Student: What surface of the target does this minibinder cover? The target is a fatty acyl-CoA reductase from Lamiales, possibly just one domain.

Target sequence: MNATTTNVAELPKTTNDSAGIGILNFFQGKNIFITGATGFLGKALVEKLLRSTAVGKIYVLIKAEDKAAAFDRLKTEIINSELFKCLKEEHGASYEAFVRERLIPVVGNICEPELGMNVDTANTIMNEVDVIIQSAANTTFDDRYDSLLEANVNGPQRLMRFAKRCNNLILIVHISTGMSSKYKYSISE

Starting binder: MEVIVIIIPVDDEDAVDEILEIIEYEVEHPEERNVPYALGEGEYDEEELEKLYEIYKKFLEEF

This is the structural model for those sequences.
Amino acid sequence: MNATTTNVAELPKTTNDSAGIGILNFFQGKNIFITGATGFLGKALVEKLLRSTAVGKIYVLIKAEDKAAAFDRLKTEIINSELFKCLKEEHGASYEAFVRERLIPVVGNICEPELGMNVDTANTIMNEVDVIIQSAANTTFDDRYDSLLEANVNGPQRLMRFAKRCNNLILIVHISTGMSSKYKYSISE
Amino acid sequence: MEVIVIIIPVDDEDAVDEILEIIEYEVEHPEERNVPYALGEGEYDEEELEKLYEIYKKFLEEF
Repeated sequence: MNATTTNVAELPKTTNDSAGIGILNFFQGKNIFITGATGFLGKALVEKLLRSTAVGKIYVLIKAEDKAAAFDRLKTEIINSELFKCLKEEHGASYEAFVRERLIPVVGNICEPELGMNVDTANTIMNEVDVIIQSAANTTFDDRYDSLLEANVNGPQRLMRFAKRCNNLILIVHISTGMSSKYKYSISE
Repeated sequence: MEVIVIIIPVDDEDAVDEILEIIEYEVEHPEERNVPYALGEGEYDEEELEKLYEIYKKFLEEF
């Protein structure tokens, strides 16, 4: 016995058989549109999806002036973050190609009509996306909402109007992070 | 075609595995719910959750 691994080969999450439909099988080949991915939890979720599933493309909504700036933010805040260190080490020299194939920066703003996207980009996502993940929370920084009304009412409504137009959509995950567990708000207009 | 909405209130960075487990469960057991949405376990502001719930419920009813 020359096992360099544990005496138990625990690899059930890599199976693609019907007995383990699990998260790996569900996400195989699925295209994802995610908001709030520069936040704590959003980055961690993207890393886990890339490391542990055979996901297709992940379209990442990023507040930026143009595509080049969105790509710079994607690189500095996500791809080269400490959280992605293990993924980077696993892929070695292939890392840049791996992430460039899968992480697609999308210029937009969760606080704007049509999420601030141009029409061609929005149409591409509407025709490709299977899963929408909303990971934005109430905060005054970057790709986040700046009020509880935006986070709890207007933001979700804007996202749902976009989602209604997505032709392949099967799943919406709304992640309510940190700020939502402690705040009260009024919806009086 | 039915869209599943999952609302998950989380407070910490270690919630990723819990999020994925909730998604896996809901994907694998659609027959266990009467509506096309689910609530994850956790602490949440009930008023916020009710607003989100009504927005997503209304969205799903328009499908």

Tutor: A largely hydrophobic one. The binder's first strand pairs with the target's backbone from Ile170 to Ser176. Its first helix covers target Ile23, Leu45 and Lys48, and its second covers target Pro156, Met160 and His174. Every structure and binding effect here is computed, not measured. Each variant is compared with the parent sequence, the best design so far.

Student: Any binding benefit from p.Ile4Leu?

Tutor: Yes, a predicted benefit, so it carries forward. Either strand residue rests against target Leu171 and forms backbone hydrogen bonds with target Ile170 and Ile172. The pose shifts, but these unchanged contacts don't explain the gain.

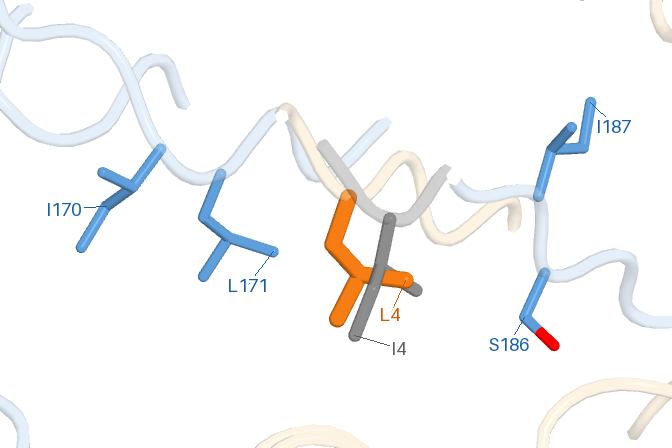
Mutation p.Ile4Leu near target Ile170 and Leu171, with the old side chain gray, the new one orange and target residues blue. Only one of the repeated predictions is pictured each time, with dashes for its possible hydrogen bonds; some don't hold up in repeat predictions, and the text doesn't count them.

Student: Is the variant with p.Glu28Asp, p.Tyr37Ser and p.Tyr56Trp predicted to improve on the parent sequence?

Tutor: No, it is a large step backward, with no reliable pose. In the parent, Glu28 grazes target Gly22, Tyr37 has no stable contact, and Tyr56 lies against target Met160 and hydrogen-bonds to target His174. Bulkier tryptophan may not fit there, though its effect isn't isolated.

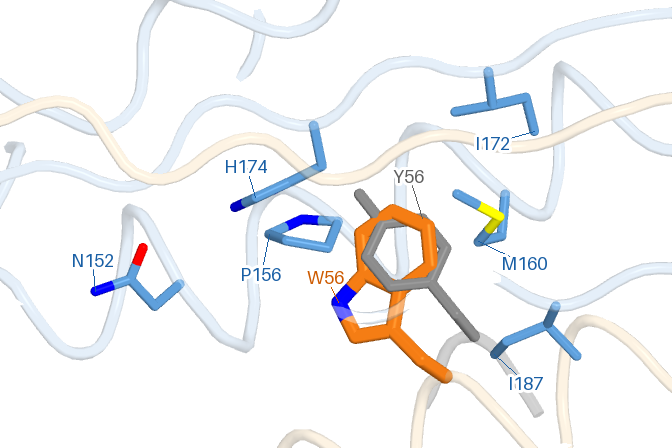
Mutation p.Tyr56Trp, laid onto the parent's pose, near target Met160 and His174.

Student: In what direction, if any, would p.Glu48Thr with p.Phe63Arg move binding?

Tutor: Upward, in the prediction, and both are kept. Glu48, in the second helix, only brushes target Asn152, whereas Thr48 meets target Met179, perhaps through its methyl group. Terminal Arg63 trades phenylalanine's contact with target Lys164 for a hydrogen bond to the target's Cys166 backbone. The pose shifts, adding contacts such as binder Tyr44 with target Met179. Either mutation could be responsible.

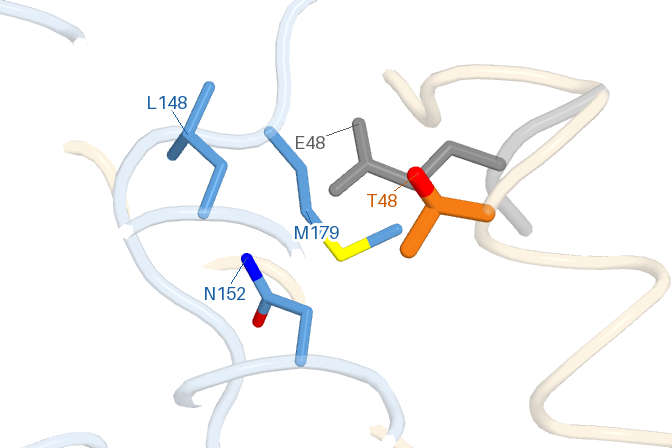
Mutation p.Glu48Thr near target Asn152 and Met179.

Student: Predict the direction in which p.Asp17Pro, p.Leu49Met and p.Tyr56Ile shift affinity.

Tutor: Downward; predicted affinity drops sharply. Pro17 loses aspartate's salt bridge to target Lys48 and may strain the first helix. Ile56 loses the hydrogen bond to target His174 and scarcely reaches target Met160. Met49 gains contact with target Met179, apparently too little to compensate.

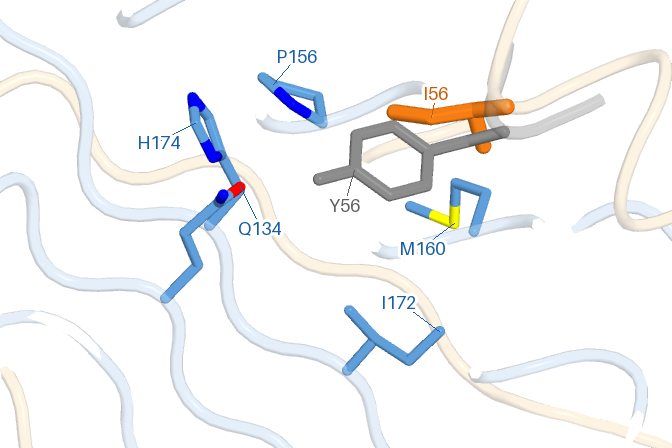
Mutation p.Tyr56Ile near target Met160 and His174.

Student: Do p.Gly40Arg, p.Glu46Asp and p.Phe59Trp compromise recognition of the target?

Tutor: Yes, predicted recognition suffers. Trp59 keeps phenylalanine's contacts with target Met160, Ala163, Lys164 and Ile172, adding a hydrogen bond to the Met160 backbone. Arg40 now skims target Lys184, while Asp46 loses faint contacts with target Ser181 and Tyr183. None of this clearly explains the decline.

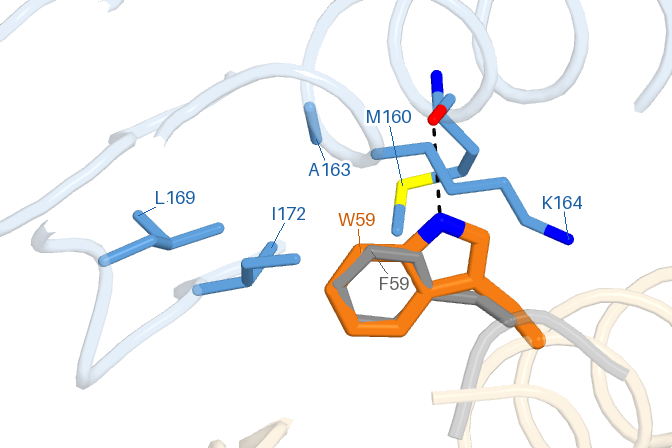
Mutation p.Phe59Trp near target Met160, Ala163 and Lys164.

Student: Would p.Asp11Ile with p.Ile19Leu bind any differently from the parent sequence?

Tutor: Yes, more weakly, as modelled. Loop residue 11, previously without a steady partner, reaches target Leu41. Helix residue 19 moves from target Leu41 to Leu45 while keeping Ile175, and the pose shifts. Leucine's different branching may suit this hydrophobic patch less well.

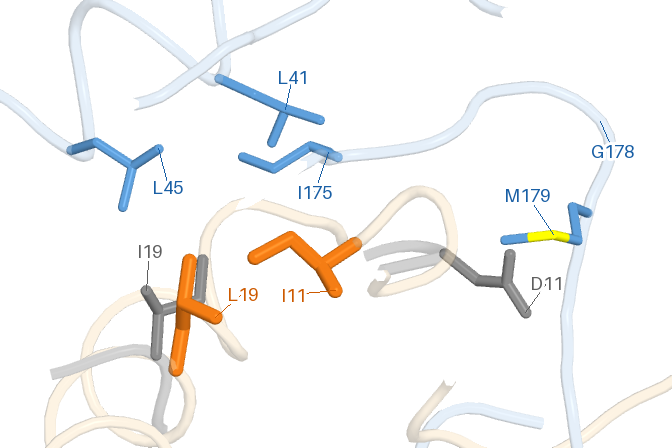
Mutations p.Ile19Leu and p.Asp11Ile near target Leu41, Leu45 and Ile175.

Student: Any binding benefit from p.Met1Ser with p.Arg63His?

Tutor: None. The pair is a predicted liability. Ser1 gives up methionine's light contacts with target residues Asn168 to Ile170. His63 loses the hydrogen bond to target Cys166, plausibly because it lacks arginine's reach.

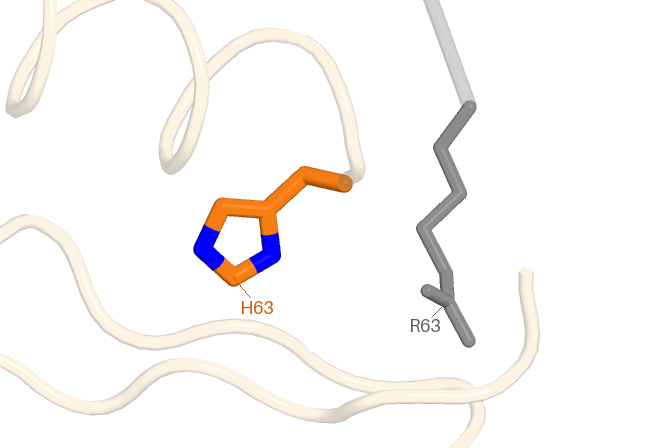
Mutation p.Arg63His, with the parent binder laid onto the new pose.

Student: Is the variant with p.Glu2Asn and p.Ile19Leu predicted to be an improvement?

Tutor: No, a step backward. Residue 2 stays marginally in touch with target Leu169 and Ile170, while Leu19 exchanges target Leu41 and Ile175 for Leu45. Both variants with Leu19 fare worse, suggesting isoleucine fits better, though neither tests it alone.

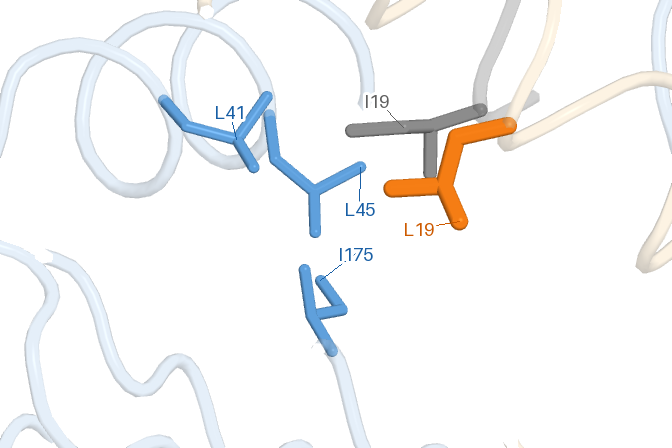
Mutation p.Ile19Leu near target Leu41, Leu45 and Ile175.

Student: In what direction, if any, would p.Ile6Thr move binding?

Tutor: Steeply downward, by prediction. Thr6 preserves the backbone hydrogen bonds to target Ile172 and His174 but loses the packing against target Leu171. The pose shifts, and binder Thr48 leaves target Met179. Strand pairing seems to need hydrophobic support here that smaller, polar threonine cannot supply.

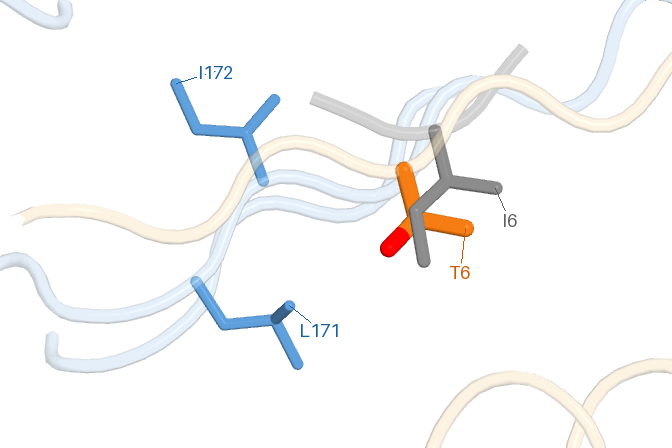
Mutation p.Ile6Thr near target Leu171 and Ile172.

Student: Predict how p.Glu2Ala with p.Arg63Asn shifts affinity.

Tutor: Downward; affinity is expected to drop. Residue 2 keeps its glancing contacts, but Asn63 loses the bond to target Cys166, again suggesting that length matters. In the shifted pose, binder Thr48 and Ile55 lose target Met179 and Met160, respectively.

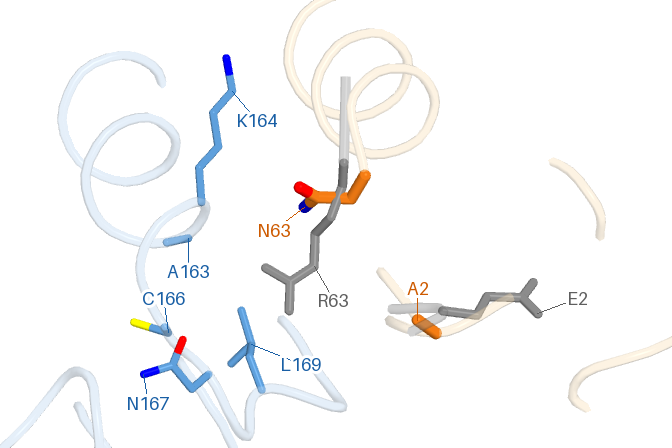
Mutations p.Arg63Asn and p.Glu2Ala, with target Lys164, Cys166 and Leu169.

Student: Do p.Glu13Asp, p.Tyr44Phe and p.Asp45Arg compromise recognition?

Tutor: Yes, modelled recognition is weaker. Residue 13 stays against target Phe40. Residue 44, now lacking its hydroxyl, leaves target Met179, Ser181 and Tyr185 for Ser176 and Gly178. Of aspartate's light contacts, Arg45 keeps only target Ser180, and binder Thr48 loses target Met179. Rearrangement of this binder loop may be the cost.

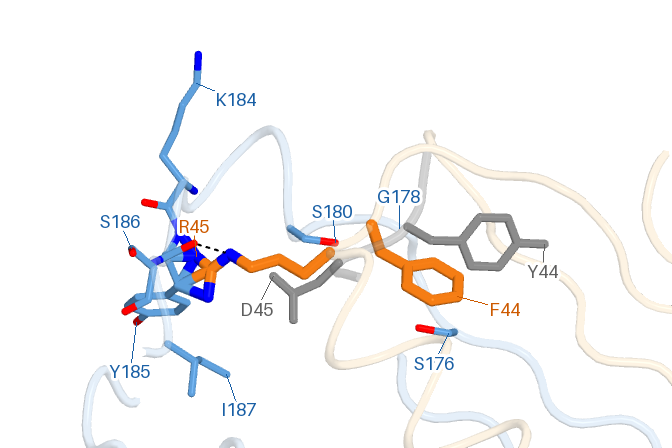
Mutations p.Tyr44Phe and p.Asp45Arg near target Ser176, Gly178 and Ser180.

Student: Would p.Glu24Asp, p.Asp45Lys and p.Glu46Phe leave binding any different?

Tutor: Yes, it is predicted to be far weaker. Glu24 lies against target Gly22 and Ile23, whereas Asp24 hydrogen-bonds to their backbone. Lys45 settles against target Met179, and Phe46 has no lasting contact. The contacts don't explain so large a drop, though replacing neighboring acidic residues may disturb the start of the second helix.

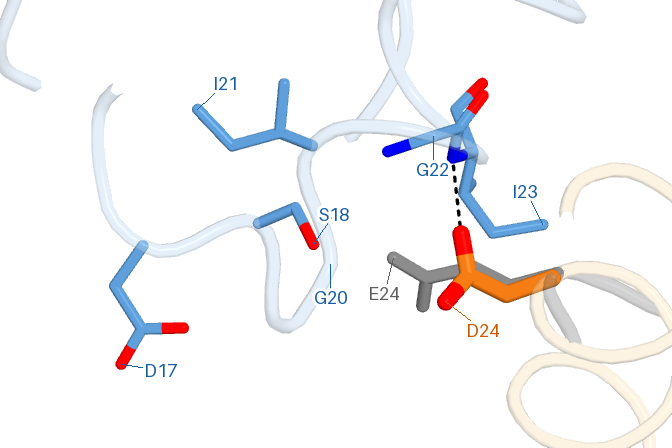
Mutation p.Glu24Asp near target Gly22 and Ile23.

Student: Any binding benefit from p.Tyr56Leu?

Tutor: None. It is a major predicted liability. Leu56 loses target Met160 and His174, and binder Thr48 and Ile55 lose contacts as the pose shifts. This lone mutation suggests that hydrophobicity cannot replace tyrosine's ring and hydroxyl, consistent with the tryptophan and isoleucine variants.

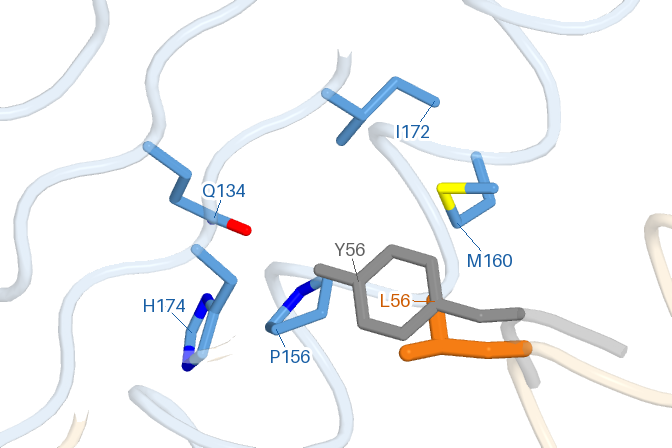
Mutation p.Tyr56Leu near target Gln134, Met160 and His174.

Student: Is p.Glu46Lys predicted to improve on the parent sequence?

Tutor: No, it is roughly equal, so the parent stays. Glutamate brushes target Ser181 and Tyr183, and lysine brushes target Tyr185. Such a peripheral position apparently tolerates charge reversal.

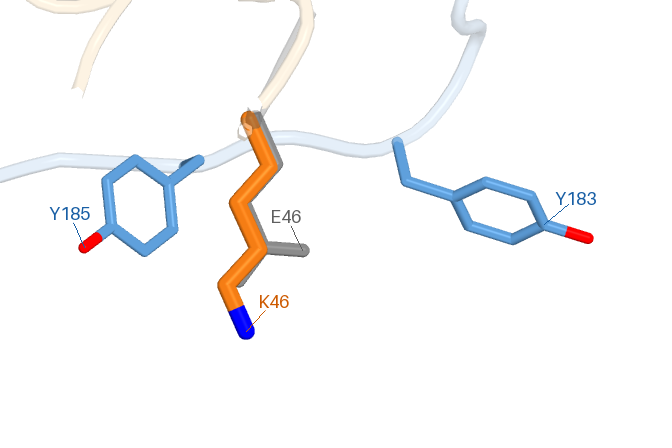
Mutation p.Glu46Lys near target Tyr183 and Tyr185.

Student: In what direction, if any, would p.Asp11Gln, p.Glu24Asp and p.Pro36Val move binding?

Tutor: Upward, as computed, and all three carry forward. Gln11 meets target Ser180 and Val36 grazes target Ala3, where neither predecessor has a steady contact. Asp24 again hydrogen-bonds to the backbone of target Gly22 and Ile23, which may suit its shorter reach. The pose shifts, bringing binder Tyr25 onto target Pro12, while some contacts lapse, including binder Ile19 with target Leu41. Asp24 also occurs in a much poorer variant, so it cannot take the credit alone.

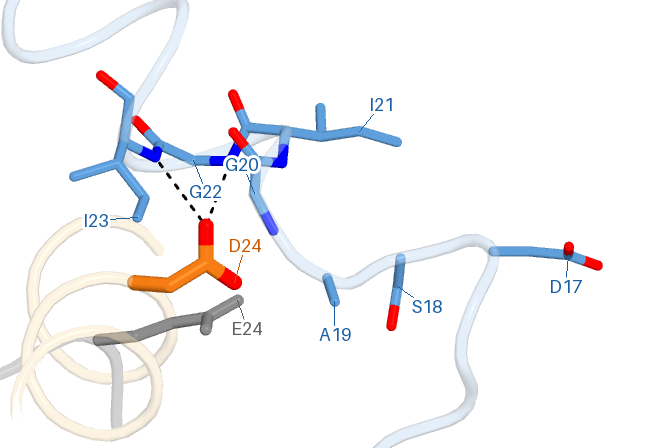
Mutation p.Glu24Asp near target Gly20, Gly22 and Ile23.

Student: Predict the direction in which p.Glu13Asp with p.Glu28Lys shifts affinity.

Tutor: Downward; predicted affinity falls. Residue 13 still touches target Phe40, and residue 28 target Gly22, so local contacts don't explain it. Elsewhere, binder Asp45 loses a backbone hydrogen bond with target Met179, which may contribute.

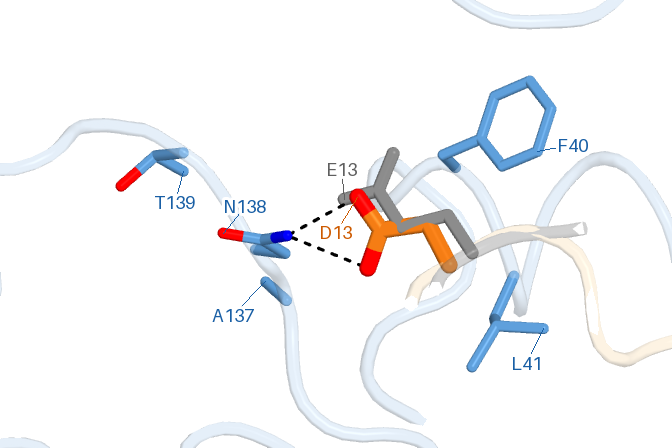
Mutation p.Glu13Asp near target Phe40 and Leu41.

Student: Which design is best overall?

Tutor: The one carrying p.Ile4Leu, p.Asp11Gln, p.Glu24Asp, p.Pro36Val, p.Glu48Thr and p.Phe63Arg. It is predicted to be far better than the start, with a confidently modelled interface.

Final binder: MEVLVIIIPVQDEDAVDEILEIIDYEVEHPEERNVVYALGEGEYDEETLEKLYEIYKKFLEER

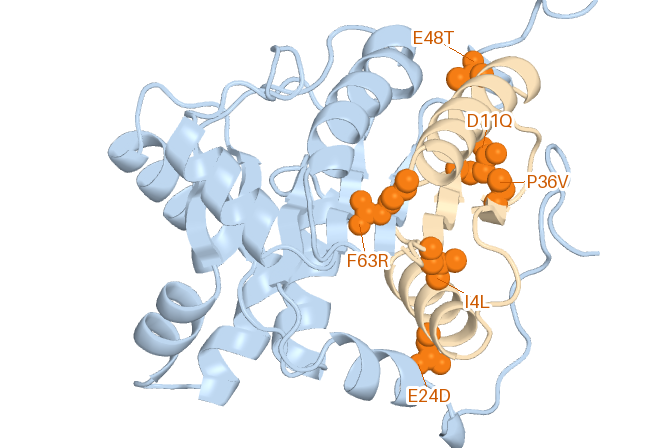
The final complex, with the target pale blue, the binder pale orange and side chains that differ from the start as orange spheres.

Student: What does this target want from a binder?

Tutor: The predictions favor a paired strand with hydrophobic Leu4 and Ile6 against target Leu171. In the binder's second helix, they favor Tyr56 hydrogen-bonding to target His174 and Gln134, with Phe59 beside target Met160.

Less certainly, since these mutations come in groups, they favor acidic Asp17 by target Lys48, branched Ile19 against target Ile175, short Asp24 at the target's Gly22 backbone, Tyr44 and Thr48 around target Met179, and long Arg63 reaching target Cys166.

They argue most strongly against replacing binder Tyr56 or putting polar threonine at position 6, and more tentatively against proline at 17, leucine at 19, or shorter polar residues at 63.